User: How can an antibody grip a helical surface where greasy side chains lie among charged ones? The target is a DUF86 domain-containing protein from Bacteroidota.

Target: MADDIKKFLQDILTCVVSIDIHLQNKRDYNLYTSNITIQRTVERELEIIGEAMNRVLLLKPDIEISFARIIVDLRNKVIHAYDAVNNDSIWKIIIKDIPILKAEVEALLKK

Starting Fv: VH: QVQLQQSGAELSKPGASVKMSCKASGYTFTDYDMHWIKQRPGQGLEWIGYISAYFDYIEYNQNFKDKATLTADKSSSTAYMELSSLTSEDSAVYYCARAYRYGDYWGQGTTLTVSS VL: DIQLTQSPSSLAVSAGDNVTMSCKSSQSLLYELTGENDLAWYQQKPGQSPKLLIYWASTRFSGVPDRFTGSGSGTDFTLTISRVQVEDLAIYYCHQDLSRDTFGGGTKLEIK

Predicted structure:
Amino acid sequence: MADDIKKFLQDILTCVVSIDIHLQNKRDYNLYTSNITIQRTVERELEIIGEAMNRVLLLKPDIEISFARIIVDLRNKVIHAYDAVNNDSIWKIIIKDIPILKAEVEALLKK
Amino acid sequence: QVQLQQSGAELSKPGASVKMSCKASGYTFTDYDMHWIKQRPGQGLEWIGYISAYFDYIEYNQNFKDKATLTADKSSSTAYMELSSLTSEDSAVYYCARAYRYGDYWGQGTTLTVSS
Amino acid sequence: DIQLTQSPSSLAVSAGDNVTMSCKSSQSLLYELTGENDLAWYQQKPGQSPKLLIYWASTRFSGVPDRFTGSGSGTDFTLTISRVQVEDLAIYYCHQDLSRDTFGGGTKLEIK
Repeated sequence: MADDIKKFLQDILTCVVSIDIHLQNKRDYNLYTSNITIQRTVERELEIIGEAMNRVLLLKPDIEISFARIIVDLRNKVIHAYDAVNNDSIWKIIIKDIPILKAEVEALLKK
Repeated sequence: QVQLQQSGAELSKPGASVKMSCKASGYTFTDYDMHWIKQRPGQGLEWIGYISAYFDYIEYNQNFKDKATLTADKSSSTAYMELSSLTSEDSAVYYCARAYRYGDYWGQGTTLTVSS
Repeated sequence: DIQLTQSPSSLAVSAGDNVTMSCKSSQSLLYELTGENDLAWYQQKPGQSPKLLIYWASTRFSGVPDRFTGSGSGTDFTLTISRVQVEDLAIYYCHQDLSRDTFGGGTKLEIK
């Protein structure tokens, strides 16, 4: 695996771990939805994940990551929103999809 | 083939607890969340919560947070729900349903009757 | 929590009729990661467990007849049953799984 791809995959993993830290290693919906600082920080981490994923896709378009192109598009939605981002949608991403991304990135980094 | 086999009917007294089971077969248990749903006689469907055995995560409907306890045993591919401090309002059919982005298979239901 | 309001609460039709029922959400059900609306329709025949008909607002589950059509987006969703048959006698529930699952109150379909 090329060193540049490995670096971007590691950046994604770092951001995923950072999301857990900002959530205080809890999956607490009320904590997330009541705290604007956590919300904005998680949105920034998702933005960085999307940017790193875009870089991976430029180098290896056939990479085995579920929803890779959709993760890039999420970055664009977070960057350009003038309306509030839907916190329920972001929470679903955190609970259901981020753990899948973490597992897939970890598997790729072990190759 | 996918099957969700729920435990048999329960007859309980007010104030007691009951634990019911949902045994999964025909798929990899940890790949799907397991949901629990309540239906009182002649009433609609009420979501209780789900458990993700893969991520060790549980989410409850706020109305059931102090009523229901969800657990899972990965080695037996079985999800459990315990209901505490039973009242007549807990008399219902309880369903388990698996889900991955949509809920596609339901158990047959467990009937709980709480009578004084 | 996201509230789902179904209408009508019940209706009675003749076999062969087309029927439409509504589900309205208190919030958008668009899942921004996938662009899919996280709305499902379930059929519950008397004495049976619910069965999935439609997921992601408009995708028919395997084995569901094409006379069942789901449509809508955002907050307004519709289930249409064309050429209603006697075996379609059931209560139909909408369901969302965007955030802490909820069900609508149901629409009871009776066949004259």

Reply: It has to cover nonpolar patches while finding partners for the polar groups it takes away from water. All structures and outcomes here are computed, not measured. The starting design has no reliably predicted placement on the target. Numbering is sequential along each chain; antibody residues carry VH or VL, and the others are the target's.

User: What does VH Arg101→Phe + VL Leu33→Gln do?

Reply: These CDR-H3 and CDR-L1 positions have no dependable contacts yet. Predicted binding is reduced, and the placement remains too uncertain to say why.

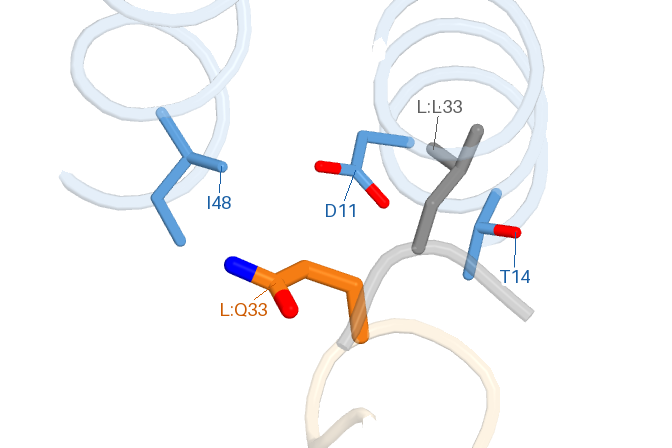
VL Leu33→Gln near target Asp11, Thr14 and Ile48, with the old binder overlaid on the new pose, the old side chain gray, the new orange and target residues blue. In every panel, a dashed line is a polar contact in that particular model; the discussion ignores those that don't recur across predictions.

User: And VH Asp33→Leu + VH Phe55→Tyr + VH Arg101→Tyr?

Reply: This alters each VH loop of the unplaced starting design. The result is expected to be a stronger binder and becomes the running best. VH Leu33 rests against Lys96, and VH Tyr101 against Phe67. VH Tyr55 lies against Arg27, Ile95 and Pro99, hydrogen-bonding to Arg27 and the Ile94 backbone. Trading charges for packing surface may help, but this trial cannot apportion credit.

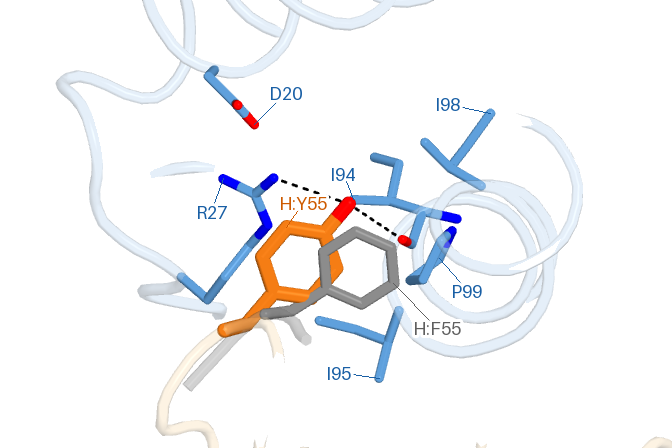
VH Phe55→Tyr near target Arg27, Ile94, Ile95 and Pro99, with the old binder overlaid on the new pose.

User: What about VH Tyr101→Val + VL Leu33→Trp + VL Asp97→Gln?

Reply: VH Tyr101 touches Phe67, VL Leu33 nestles among Leu74, Val85, Ser89 and Ile90, and VL Asp97 in CDR-L3 forms salt bridges with Lys92 and Lys96. Predicted binding is greatly reduced, with no reliable placement. Crowding by tryptophan or lost charge pairing could be responsible.

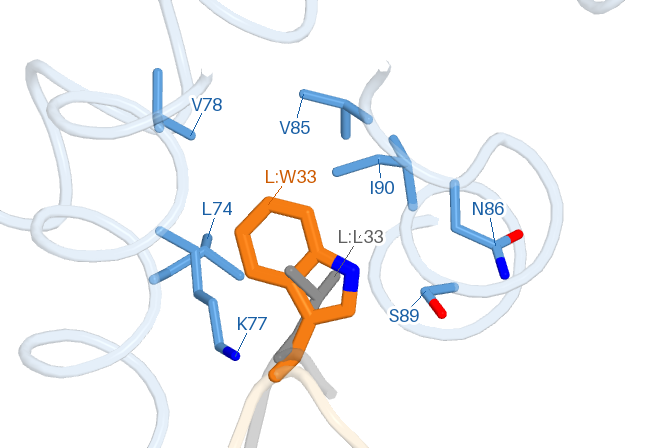
VL Leu33→Trp near target Leu74, Val85, Ser89 and Ile90.

User: VH Tyr55→Ile + VL Asp97→Trp?

Reply: The tyrosine bonds to Arg27 and the Ile94 backbone, while the aspartate pairs with Lys92 and Lys96. By the model, this variant is far less likely to bind. Its placement is uncertain, plausibly because neither replacement can reproduce those polar interactions.

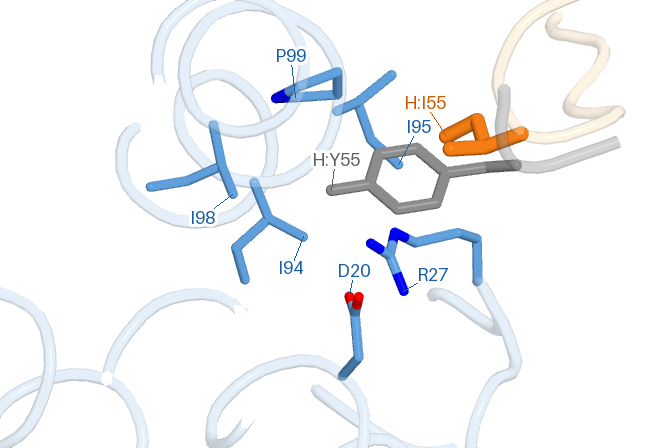
VH Tyr55→Ile near target Arg27, Ile94 and Ile95.

User: What about VH Tyr55→Phe alone?

Reply: This keeps the ring that meets Ile95 and Pro99, removing only the hydroxyl. Predicted binding is sharply reduced, and no clear pose survives. The hydroxyl's bonds to Arg27 and Ile94 probably help anchor this design.

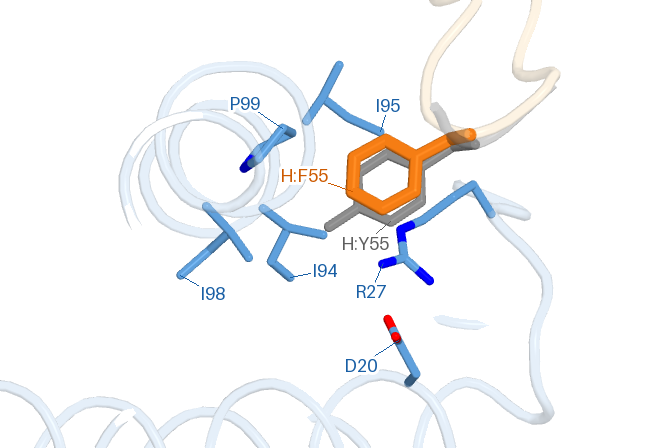
VH Tyr55→Phe near target Arg27, Ile94 and Pro99.

User: And next door, VH Tyr54→Trp?

Reply: This CDR-H2 tyrosine leans on Pro99 and Lys102. The variant is expected to be a much weaker binder. It has no settled placement, perhaps because the larger indole does not fit.

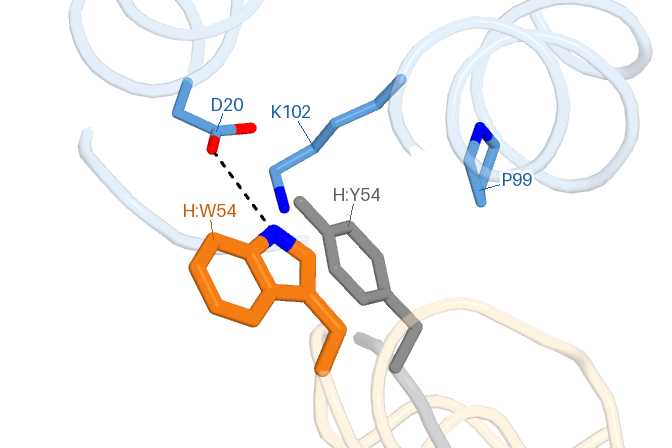
VH Tyr54→Trp near target Asp20, Pro99 and Lys102.

User: How does VH Tyr32→Asn + VH Leu33→Pro + VH Tyr57→Phe fare?

Reply: VH Tyr32 touches Ile100 and VH Leu33 touches Lys96. VH Tyr57 lies against Arg27, Trp91 and Ile95, hydrogen-bonding to Trp91. Predicted binding is reduced and the pose becomes doubtful. Lost packing, a proline-distorted CDR-H1 or the missing hydroxyl could each contribute.

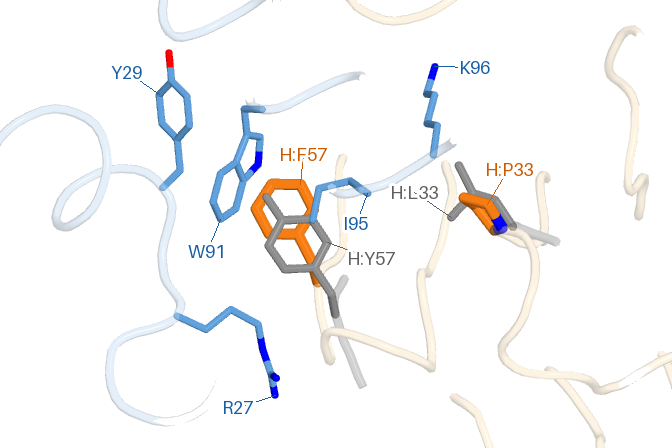
VH Tyr57→Phe and VH Leu33→Pro near target Arg27, Trp91, Ile95 and Lys96.

User: VH Tyr32→Glu + VH Tyr101→Leu + VL Gly35→Leu?

Reply: The tyrosines meet Ile100 and Phe67 respectively, and the glycine grazes Lys77. Predicted binding is essentially unchanged, so the running best stays. VH Leu101 still covers Phe67, while VH Glu32 only brushes Ile100 and VL Leu35 hardly reaches Lys77. Neither aromatic ring seems essential.

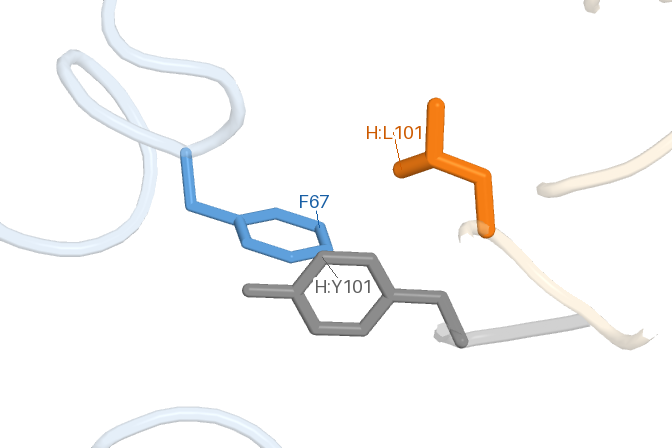
VH Tyr101→Leu beside target Phe67, with the old binder overlaid on the new pose.

User: What happens with VH Tyr50→Gln?

Reply: This CDR-H2 ring sits against Ile95 and Lys96. The mutant is less likely to bind, by the model, and cannot be placed with confidence. Glutamine probably lacks the broad face that covers their hydrocarbon portions.

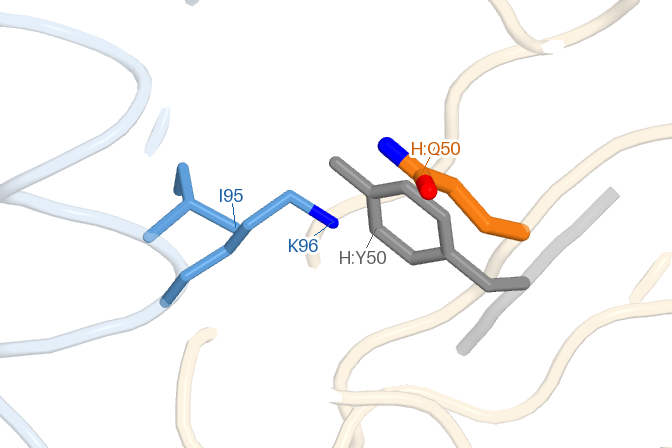
VH Tyr50→Gln near target Ile95 and Lys96.

User: And VH Tyr57→Trp + VL Asp97→Ser?

Reply: The tyrosine hydrogen-bonds to Trp91, and the aspartate pairs with Lys92 and Lys96. A weaker binder is expected, with no trustworthy pose. Added bulk or lost charge may explain it; each replacement of VL Asp97 accompanies a decline, but none comes alone.

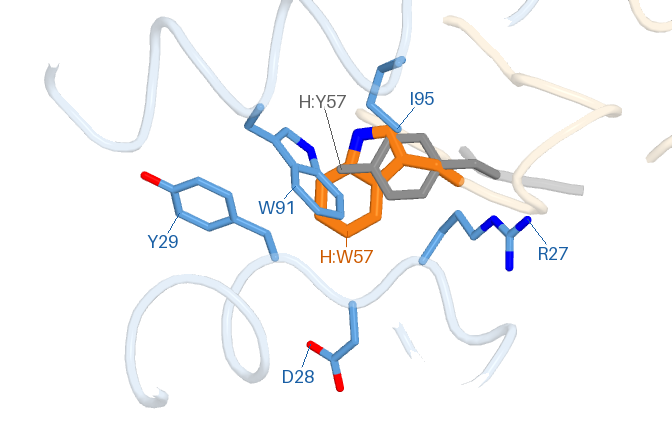
VH Tyr57→Trp near target Arg27, Trp91 and Ile95.

User: What does VL Tyr31→His do?

Reply: This CDR-L1 tyrosine bonds to the Ser89 backbone and contacts Ser89, Lys92 and Ile93. Predicted binding is greatly improved, making this the running best. Histidine keeps the bond and the packing on Ser89 and Ile93, but leaves Lys92. VH Tyr102 gains contacts with Ser66 and Ile100 and a hydrogen bond to target Asp97, while some other contacts disappear. The smaller ring may let the whole Fv settle more comfortably.

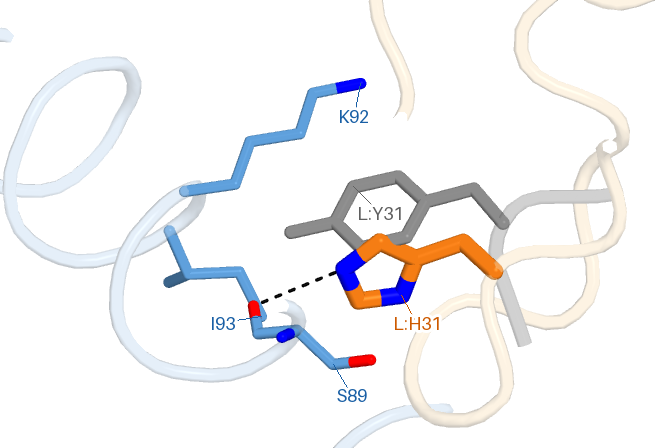
VL Tyr31→His near target Ser89, Lys92 and Ile93.

User: VL Thr34→Leu?

Reply: The threonine rests on Ile70. Predicted binding is reduced. Leucine reaches Phe67 and Ile93 as well, but VH Tyr102 loses its hold on target Asp97 and Ile100. Extra local packing apparently comes at a cost to CDR-H3.

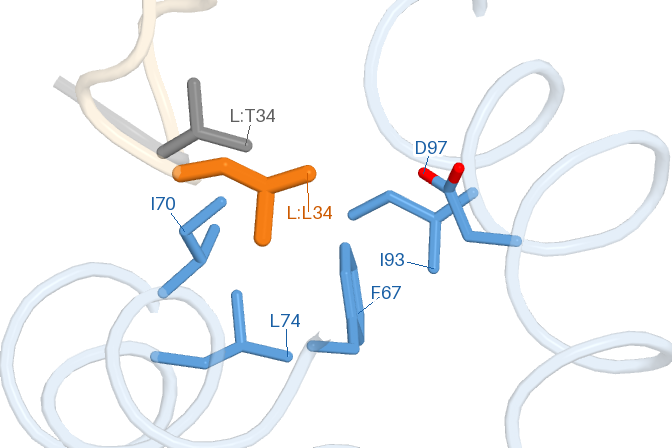
VL Thr34→Leu near target Phe67, Ile70 and Ile93.

User: How about VL Asp38→Tyr?

Reply: This CDR-L1 aspartate forms a salt bridge with Lys92. Predicted binding is about the same, and the mutation is not kept. Tyrosine only grazes Lys92, and VL Asp97 also loses its bridge to that lysine. A new hydrogen bond from the VL Ser99 backbone to Lys92 may compensate.

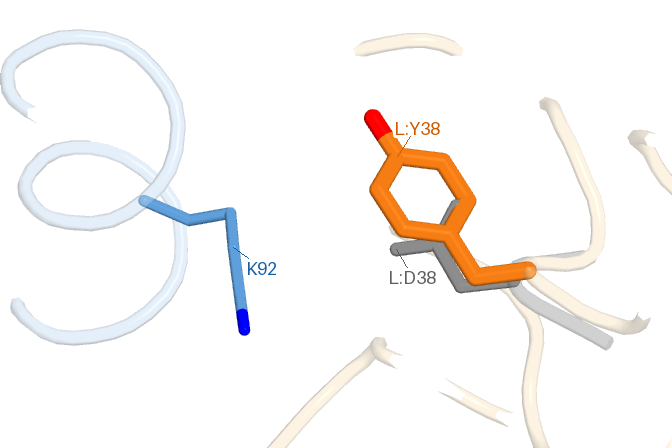
VL Asp38→Tyr beside target Lys92.

User: And VH Leu33→Phe + VL Leu33→Tyr + VL Gly35→Thr?

Reply: VH Leu33 touches Lys96, VL Leu33 occupies the patch around Leu74 and Ile90, and VL Gly35 skims Lys77. The model makes this variant less likely to bind. VH Phe33 shifts to Ile95, VL Tyr33 adds Val78 and Asn86, and VL Thr35 meets Lys77. Meanwhile VH Tyr57 loses its Trp91 bond and VH Asp31 approaches the similarly charged Glu106, suggesting that the added bulk displaces the antibody unfavorably.

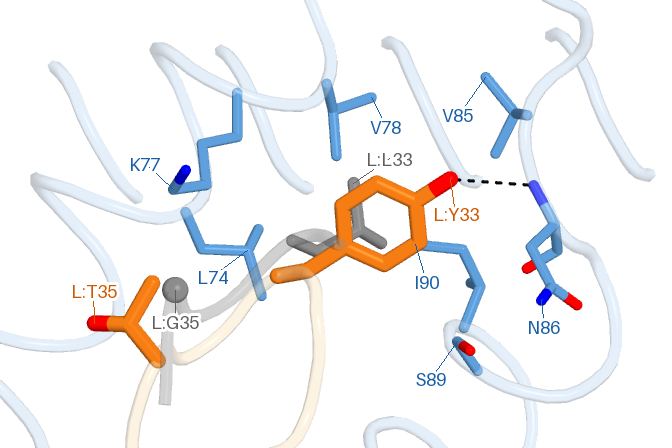
VL Leu33→Tyr and VL Gly35→Thr near target Leu74, Lys77, Val78 and Asn86.

User: What about VH Tyr101→Pro?

Reply: In the running best, this tyrosine now hydrogen-bonds to target Asp97. Predicted binding is roughly unchanged, so tyrosine stays. Proline lies against Phe67, and VH Tyr100 takes over Ser66 as VH Tyr102 loses contacts. CDR-H3 seems able to redistribute its work.

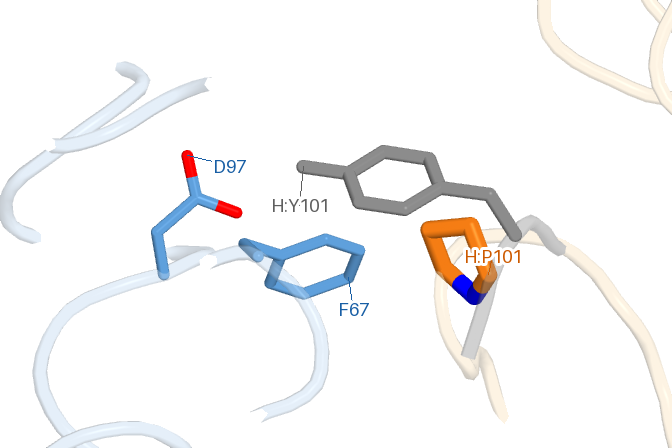
VH Tyr101→Pro near target Phe67 and Asp97.

User: VH Asp31→Ala + VL Phe61→Ala?

Reply: The CDR-H1 aspartate lightly brushes Pro99, Ile100 and Ala103; the CDR-L2 phenylalanine has no persistent target contact. The pair is expected to give a stronger binder and becomes the running best. VH Ala31 sits against Ile100, and VH Tyr54 gains a hydrogen bond to Asp20, though VH Tyr102 loses its bond to target Asp97. Removing charge beside a nonpolar patch plausibly helps, but VL Ala61, still out of contact, could act indirectly.

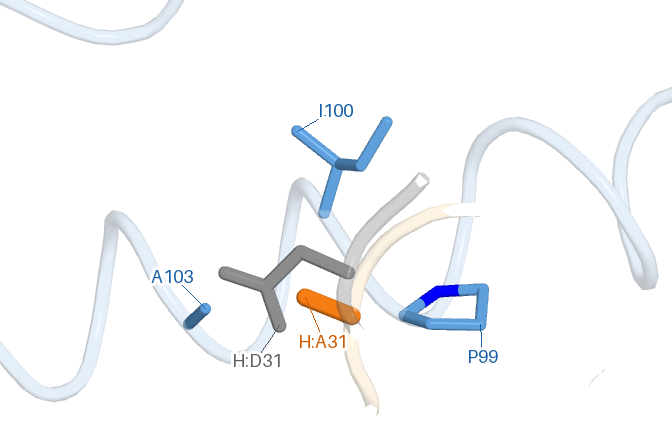
VH Asp31→Ala near target Pro99, Ile100 and Ala103.

User: And VH Ala31→Arg + VH Asp56→Trp?

Reply: The alanine touches Ile100, while the CDR-H2 aspartate has no regular target partner. Predicted binding is reduced. Arginine reaches Ile100 and Ala103, tryptophan finds no partner, and VH Tyr54 and VH Tyr55 lose contacts. Either mutation might be unsettling CDR-H2.

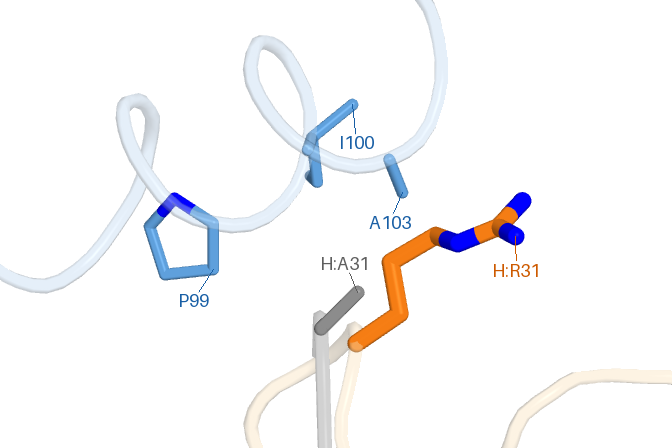
VH Ala31→Arg near target Pro99, Ile100 and Ala103.

User: Which design is best overall?

Reply: It carries VH Asp31→Ala + VH Asp33→Leu + VH Phe55→Tyr + VH Arg101→Tyr + VL Tyr31→His + VL Phe61→Ala. Its interface is confidently modelled, and predicted binding is greatly improved over the start.

Final Fv: VH: QVQLQQSGAELSKPGASVKMSCKASGYTFTAYLMHWIKQRPGQGLEWIGYISAYYDYIEYNQNFKDKATLTADKSSSTAYMELSSLTSEDSAVYYCARAYYYGDYWGQGTTLTVSS VL: DIQLTQSPSSLAVSAGDNVTMSCKSSQSLLHELTGENDLAWYQQKPGQSPKLLIYWASTRASGVPDRFTGSGSGTDFTLTISRVQVEDLAIYYCHQDLSRDTFGGGTKLEIK

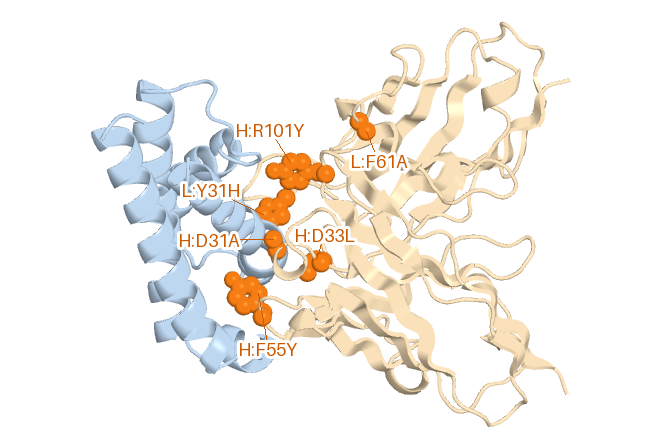
The final complex, with the target pale blue, the binder pale orange and side chains that differ from the start as orange spheres.

User: What does this target want from a binder?

Reply: The predictions favor tyrosines at VH 50, 54, 55 and 57, covering the helical surface from Trp91 to Lys102 and hydrogen-bonding to Asp20 and Trp91. The VH Tyr55 hydroxyl matters where tested, although the final model shows that residue only packing. Nearby, they favor leucine at VH 33 and alanine at VH 31, neither tested alone.

In VL, they favor compact histidine at 31, threonine at 34 and leucine at 33 on the Leu74 patch. VL Asp97 and VL Asp101 supply negative charge for Lys96, whereas the salt bridges to Lys92 appear replaceable. VH 101 is tolerant, meeting Phe67 with tyrosine, leucine or proline.

The predictions discourage replacing the CDR-H2 tyrosines, enlarging VL 34 and, less certainly, enlarging VL 33 or neutralizing VL Asp97. A bigger side chain can touch more of this target and still lower predicted binding.